# Shaping a nanobody against an S100 protein

The target is an S100 protein, a member of a family of small, helical calcium-binding proteins. The sequence used here may cover just one domain.

Target sequence: TITDPGSESRASDSSYNSLADCTEAKVSSPTETERCIESLIAVFQKHAGRDGNNSKLSKAEFLIFMNTELGAFTKNQKDPGVLDRMMKKLDLNSDGQLDFQEFLNLIGGLAIACHESFVKSASSQK

The site is mostly helical. Its hydrophobic middle includes F73, M86, L90, L106, L110 and A113. The basic R85 and K89 line one edge, and the polar E116, S117 and K120 line another.

The binder is a 118-residue nanobody, numbered sequentially rather than by an antibody scheme.

Starting design: ELQLVESGGGLVQAGGSLTVSCAASGFFDLFDQFGWSRQAPGKERELVAYIDFLGIRSYEDTVKGRFTISRDNAKNTLYLQMNSLKPEDTAMYYCARYEYLGGYREYWGQGTQVTVSG

Structure prediction before any mutation:
């Protein structure tokens, strides 16, 4: 039986109270929107930097991202140049890579396309 | 330059069928979506059929079951098959391309006239 933790328990109790204090001014449980933002950053970081620059997606990294993370949207596409043209349109500074802002333009375009499809489908049901 | 050219309109008797086509120049983005709208004299243009980038189709209630939208990506062509046509389907039919990547844009053709007699 371990009887020494009683005294160290008070330090643990103090540490326990310190954890509660560390979260008092900041929300420790992110909202759904905050989690979405964190997930987008994490996915970008997961794919960026395999080619030495972790702040940008190379063309190769972009293709992997599209075919793995958005594979449901690409699996039936038969135009072999579509992803190259998408990247060129997204690559606003024409450096052959996508920064996080350009990545978000892709995500925003997809979100708008999906939302508009829903709106037009709901409108036509009337 | 991106252009949409409708064809296949004409005069058809009530109860008949007609297919209108829309040939697109240029290349489509992955998220592009398409539709057919119509405008009868004295009325506002109305969306009658829509196909999203996943191929999911939507129809205005008065044409549901009679009209079918489809696209052939290999030919860059959009179709509207219209069956059981009624005089109230008489209108100028326009195809539209809705572009979302890099900002929202709409592209419209000049239209093809469909006239249903009877």
């Amino acid at each position: 039986t371990i009887t020494d933790p009683g005294s160290e328990s008070r330090a643990s109790d103090s540490s326990y109270n310190s954890l509660a204090d560390c979260t008092e001014a900041k929300v420790s449980s992110p909202t759904e929107t905050e989690r979405c933002i964190e997930s987008l950053i994490a996915v970008f970081q997961k794919h960026a930097g395999r080619d030495g620059n972790n702040s940008k997606l190379s063309k190769a990294e972009f293709l992997i991202f599209m075919n793995t993370e958005l594979g449901a949207f690409t699996k039936n596409q038969k135009d072999p140049g579509v992803l190259d043209r998408m990247m060129k349109k997204l690559d606003l500074n024409s450096d052959g890579q996508l920064d996080f802002q350009e990545f978000l333009n892709l995500i925003g375009g997809l979100a708008i396309a999906c939302h508009e499809s829903f709106v037009k489908s709901a409108s036509s049901q009337k | 330059e991106l252009q949409l050219v409708e064809s296949g309109g004409g005069l058809v008797q009530a109860g008949g069928s007609l297919t209108v086509s829309c040939a697109a120049s240029g290349f489509f983005d992955l998220f592009d979506q398409f539709g057919w709208s119509r405008q009868a004299p004295g009325k506002e243009r109305e969306l009658v059929a829509y196909i999203d980038f996943l191929g999911i189709r939507s129809y205005e209630d008065t044409v549901k079951g009679r009209f079918t939208i489809s696209r052939d990506n290999a030919k860059n062509t959009l179709y509207l098959q219209m069956n059981s046509l009624k005089p109230e389907d008489t209108a100028m039919y326009y195809c539209a391309r809705y572009e979302y990547l890099g900002g929202y844009r709409e592209y419209w053709g000049q239209g093809t006239q469909v006239t249903v007699s009877g």

All structures and binding outcomes here are computed predictions, not measurements. Each mutant is made from the best design so far, the incumbent, and compared with it.

## Contacts across the three CDRs

The first mutant changes G to L at position 102 in CDR3, where the glycine has no lasting contact with the target. Carrying this change, the binder forms a predicted interaction that is stronger than the starting design's. The leucine rests against target K89 and N105, probably covering surface that glycine leaves bare. L102 is carried forward.

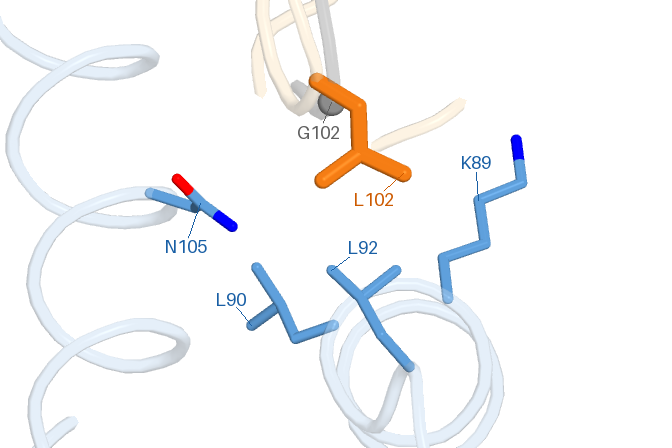
G to L at position 102, with the old side chain gray, the new one orange, and target K89, L90, L92 and N105 blue. Here and below, any dashes link polar atoms that lie close in one sampled model; the text goes by what most predictions agree on, which may be fewer bonds.

Next comes Y to W at position 50 in CDR2, where the tyrosine lies against target K120. This variant's predicted engagement with the target remains about steady. Tryptophan meets the same lysine, suggesting that either ring can support its aliphatic stem. The incumbent keeps Y50.

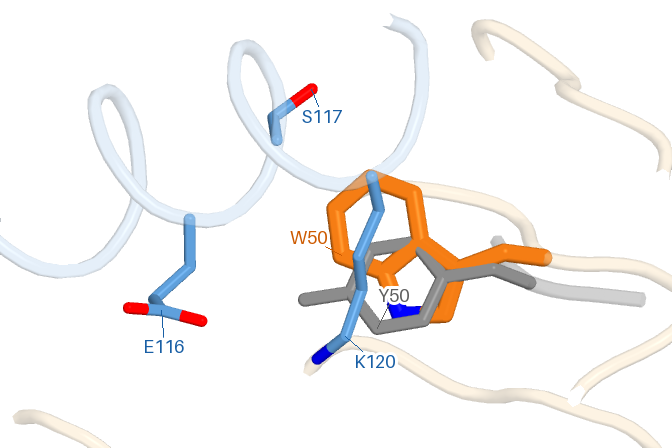
Y to W at position 50, beside target E116, S117 and K120.

In CDR1, F to L at position 31 replaces a ring that touches target M86, L106, G109 and L110. Engineered into the incumbent, the change roughly preserves predicted binding. Leucine keeps those neighbors except L106. Elsewhere, binder F28 gains a backbone hydrogen bond to target R85, binder S58 meets target S121, and binder D29 stops packing against target K89. A smaller hydrophobe seems adequate but offers no advantage, so F31 stays.

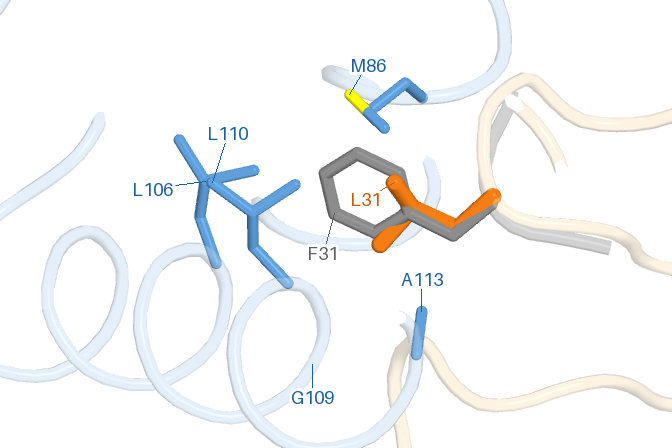
F to L at position 31, among target M86, L106, G109, L110 and A113.

## Polar contacts of CDR1

D to T at position 29 replaces an aspartate that leans on target K89 and forms a salt bridge with it. Carrying threonine, the binder is predicted to bind far worse than the incumbent. No reliable bound arrangement emerges, so its contacts cannot be read. Losing the negative charge beside the target's basic edge is the likely cause, and D29 is retained.

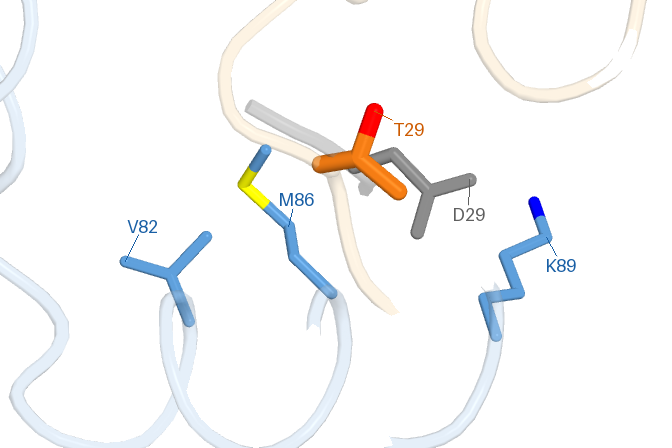
D to T at position 29, near target V82, M86 and K89.

Q to L at position 33 replaces an amide that hydrogen bonds to the backbone of target A113. The variant is expected to associate less readily than the incumbent. Leucine touches target S117 instead, while binder Y50 gains hydrogen bonds to the backbones of target S117 and S121. These apparently do not make up for the bond to A113, which a hydrocarbon side chain cannot form. Q33 stays.

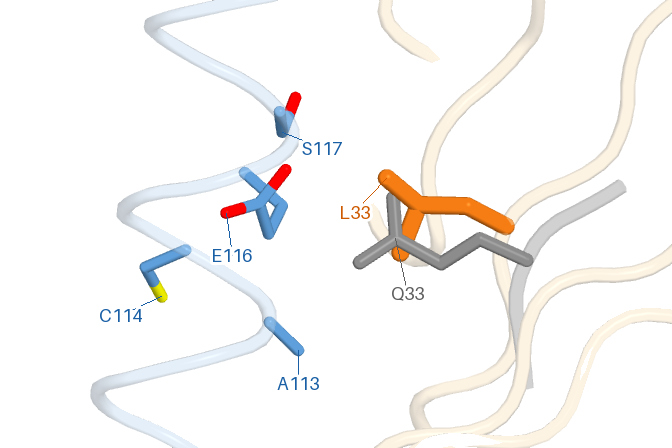
Q to L at position 33, alongside target A113, C114, E116 and S117.

The next mutant pairs D to E at position 29 with S to T at position 58 in CDR2. The aspartate bridges to target K89, while the serine only grazes target K120 and S121. In the prediction, this pair outperforms the incumbent.

E29 now contacts target R85 and forms its salt bridge there, and binder R97 no longer sits close to the like-charged target K89. T58 remains peripheral, brushing target K120, S121 and S124. Glutamate's longer reach plausibly gives a better arrangement of charges, but neither change is tested alone. Both are carried forward.

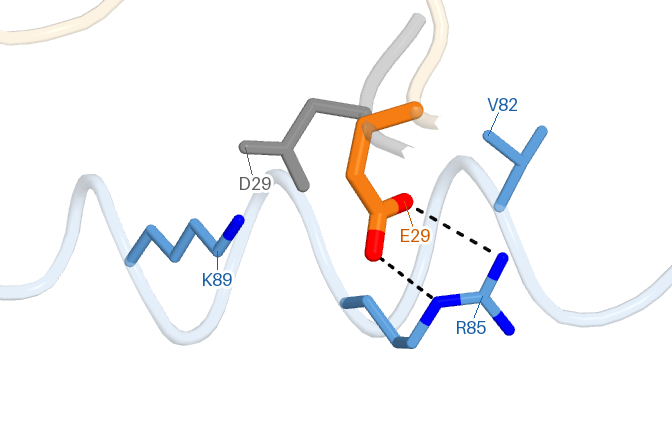
D to E at position 29, with target V82, R85 and K89.

## Around the basic edge

E to G at position 29 comes together with Y to I at position 59 in CDR2. The glutamate pairs with target R85, and the tyrosine makes only glancing contact with target S124. With both changes, the binder's modelled interaction is far weaker than the incumbent's, and its placement is uncertain. Glycine removes the salt bridge and may make CDR1 more flexible, although the isoleucine could contribute too. Neither change is kept.

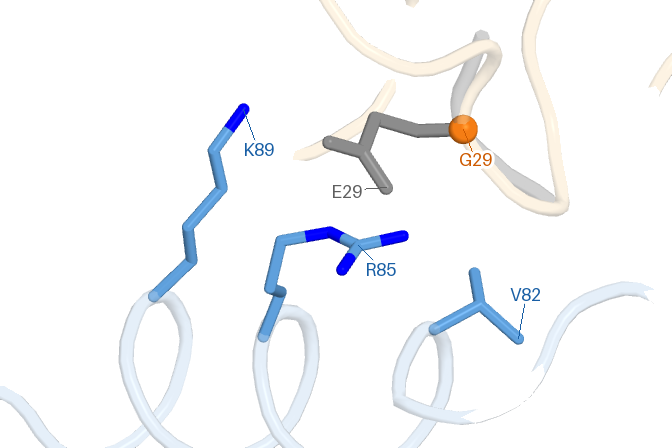
E to G at position 29, near target V82, R85 and K89.

L to R at position 102 replaces the CDR3 leucine lying against target K89 and N105. The variant's predicted engagement fades sharply, leaving no trustworthy complex to inspect. Arginine would bring a positive charge close to target K89, so repulsion is a reasonable explanation. Of the three residues tried here, only leucine offers bulk without charge, and it stays.

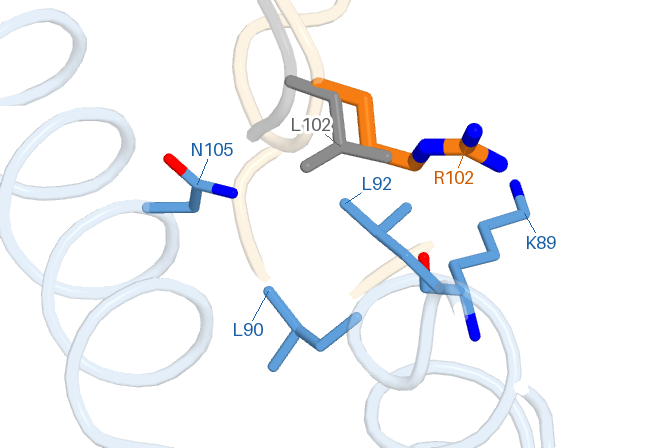
L to R at position 102, beside target K89, L90, L92 and N105.

Another mutant combines F to Y at position 27 with E to Q at position 29. Both original CDR1 residues touch target R85, with the glutamate supplying the salt bridge. Built into the incumbent, these changes greatly loosen predicted binding, and the binder has no well-defined position. Glutamine is nearly the shape of glutamate but neutral, which points to charge as the missing feature. The added hydroxyl at position 27 cannot be ruled out, however. Both changes are dropped.

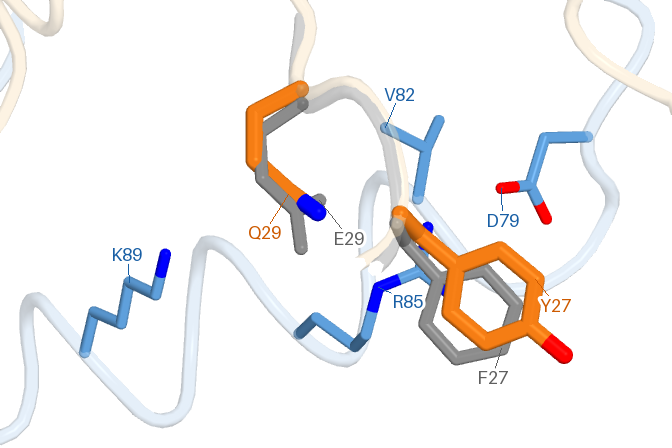
E to Q at position 29 and F to Y at position 27, laid onto the earlier design's pose near target D79, V82, R85 and K89.

## Aromatic positions in CDR2 and CDR1

Y to W at position 50 is tried again, now in an incumbent containing E29 and T58. The tyrosine still rests on target K120. Carrying tryptophan, the binder is predicted to bind much like the incumbent. W50 keeps the lysine contact, and binder Q33 gains packing against target A113, apparently to little effect. Y50 is retained.

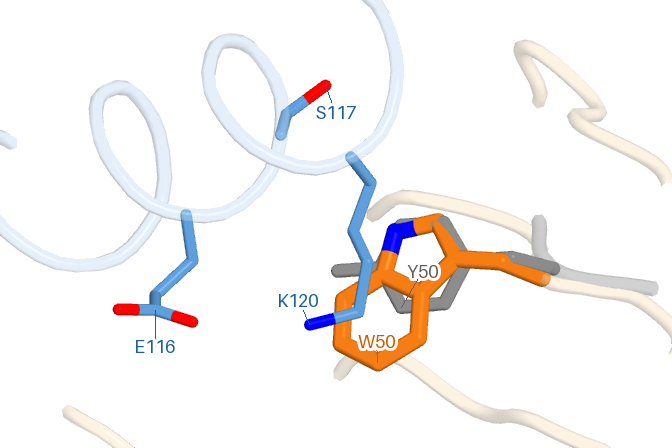
Y to W at position 50, with target E116, S117 and K120.

F to Y at position 53 adds a hydroxyl to a CDR2 ring nestled among target F73, L110, A113 and C114. This variant is expected to associate far less readily than the incumbent. Tyrosine touches the same residues, while binder F31 gains contact with target F73 and loses target G109.

Those contacts alone do not explain so large a drop. One possibility is that the hydroxyl is crowded into a nonpolar pocket, giving up water without finding a hydrogen bond partner. F53 stays.

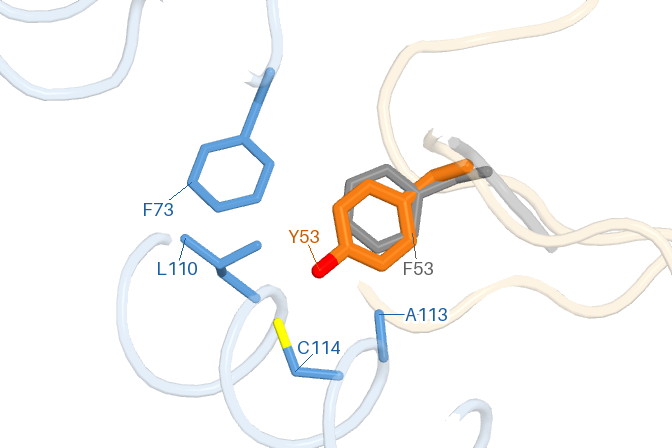
F to Y at position 53, among target F73, L110, A113 and C114.

Back in CDR1, F to T at position 28 accompanies E to L at position 29. The phenylalanine skims target D79, V82 and R85, while the glutamate bridges to R85. This pair underperforms the incumbent by a wide predicted margin and yields no dependable bound structure, so neither change is kept. Their effects cannot be separated, but the result fits a pattern: every mutant lacking an acid at position 29 fares far worse.

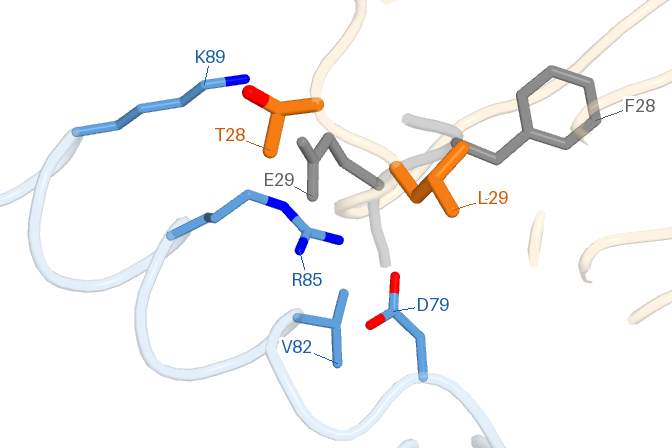
E to L at position 29 and F to T at position 28, laid onto the earlier design's pose near target D79, V82, R85 and K89.

## Along the target's C-terminal helix

Q to R at position 33 replaces the glutamine that hydrogen bonds to the backbone of target A113. Carrying arginine, the binder forms a far weaker computed interaction than the incumbent and cannot be placed with confidence. Arginine can donate hydrogen bonds, but its length and charge may not fit here. Taken with the leucine result, this suggests that the position suits a neutral, polar side chain. Q33 stays.

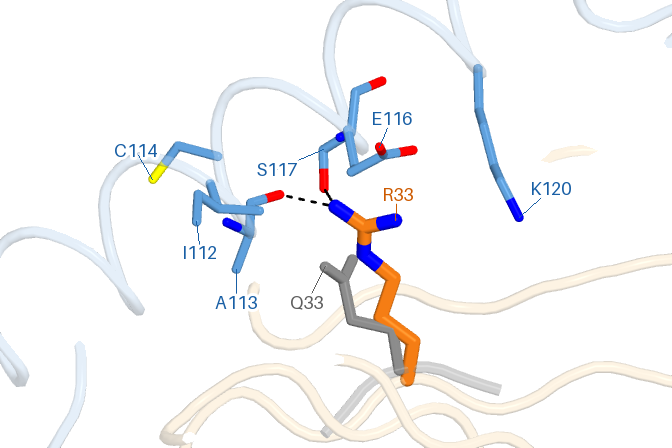
Q to R at position 33, alongside target I112, A113, C114, E116, S117 and K120.

Y to W at position 50 is now combined with Y to R at position 104 in CDR3. Binder Y50 lies against target K120, while binder Y104 has no consistent target contact. The variant's predicted engagement intensifies.

R104 lies against target E116 and forms a salt bridge with it, and W50 touches both E116 and K120. Binder Y100 gains a hydrogen bond to E116 and contact with target G109, while binder Q33 settles against target A113. Since W50 alone makes little difference in this same incumbent, R104 probably drives the gain, perhaps with help from the larger ring. Both changes are carried forward.

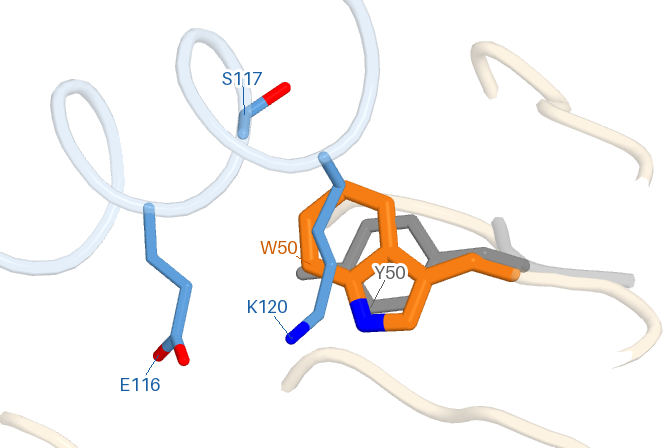
Y to W at position 50, near target E116, S117 and K120.

Y to G at position 100 removes a CDR3 ring that lies along target G109, I112, A113 and E116 and hydrogen bonds to E116. Engineered into the incumbent, the change greatly loosens predicted binding, and no convincing bound arrangement remains. Glycine can replace neither the ring's surface nor its hydroxyl, and it may also leave the loop less ordered. Y100 stays.

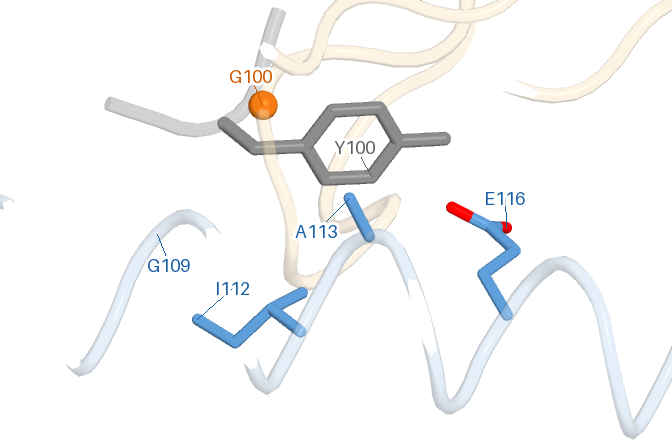
Y to G at position 100, laid onto the earlier design's pose beside target G109, I112, A113 and E116.

## The whole interface

The best design carries D to E at position 29, Y to W at position 50, S to T at position 58, G to L at position 102 and Y to R at position 104. It is predicted to bind far better than the starting design, and its interface is modelled with confidence.

Final design: ELQLVESGGGLVQAGGSLTVSCAASGFFELFDQFGWSRQAPGKERELVAWIDFLGIRTYEDTVKGRFTISRDNAKNTLYLQMNSLKPEDTAMYYCARYEYLLGRREYWGQGTQVTVSG

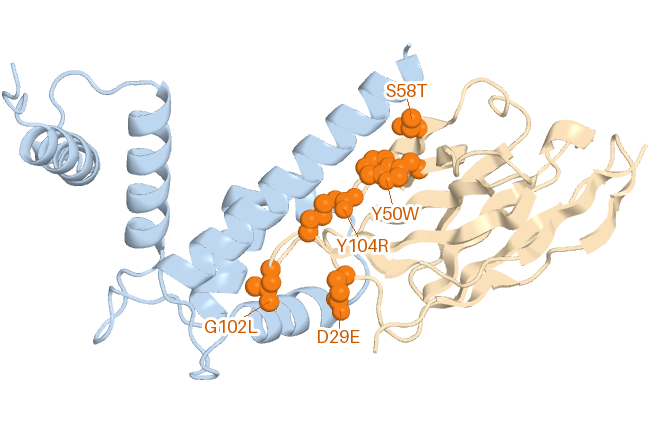
The final complex, with the target pale blue, the binder pale orange, and side chains that differ from the start as orange spheres.

The predictions favor a binder that covers the target's hydrophobic middle and offers opposite charges to R85 and E116. Binder L30, F31, F53, L54 and L101 supply the nonpolar surface, although only positions 31 and 53 are varied. Position 31 accepts phenylalanine or leucine, whereas position 53 strongly prefers phenylalanine to tyrosine.

At the basic edge, the predictions favor an acid at binder position 29, with glutamate reaching target R85 in the best design. They also favor an uncharged hydrophobe at position 102, where leucine ends up against target L92 and N105.

Along the C-terminal helix, they favor glutamine at binder position 33 for the backbone of target A113, with tyrosine at 100 and arginine at 104 converging on target E116. Either tyrosine or tryptophan at position 50 can cover target K120, though R104 is tried only with tryptophan.

The changes to avoid, by these predictions, are neutralizing position 29, putting leucine or arginine at 33, adding a hydroxyl at 53, removing the side chain at 100, and placing a positive charge at 102.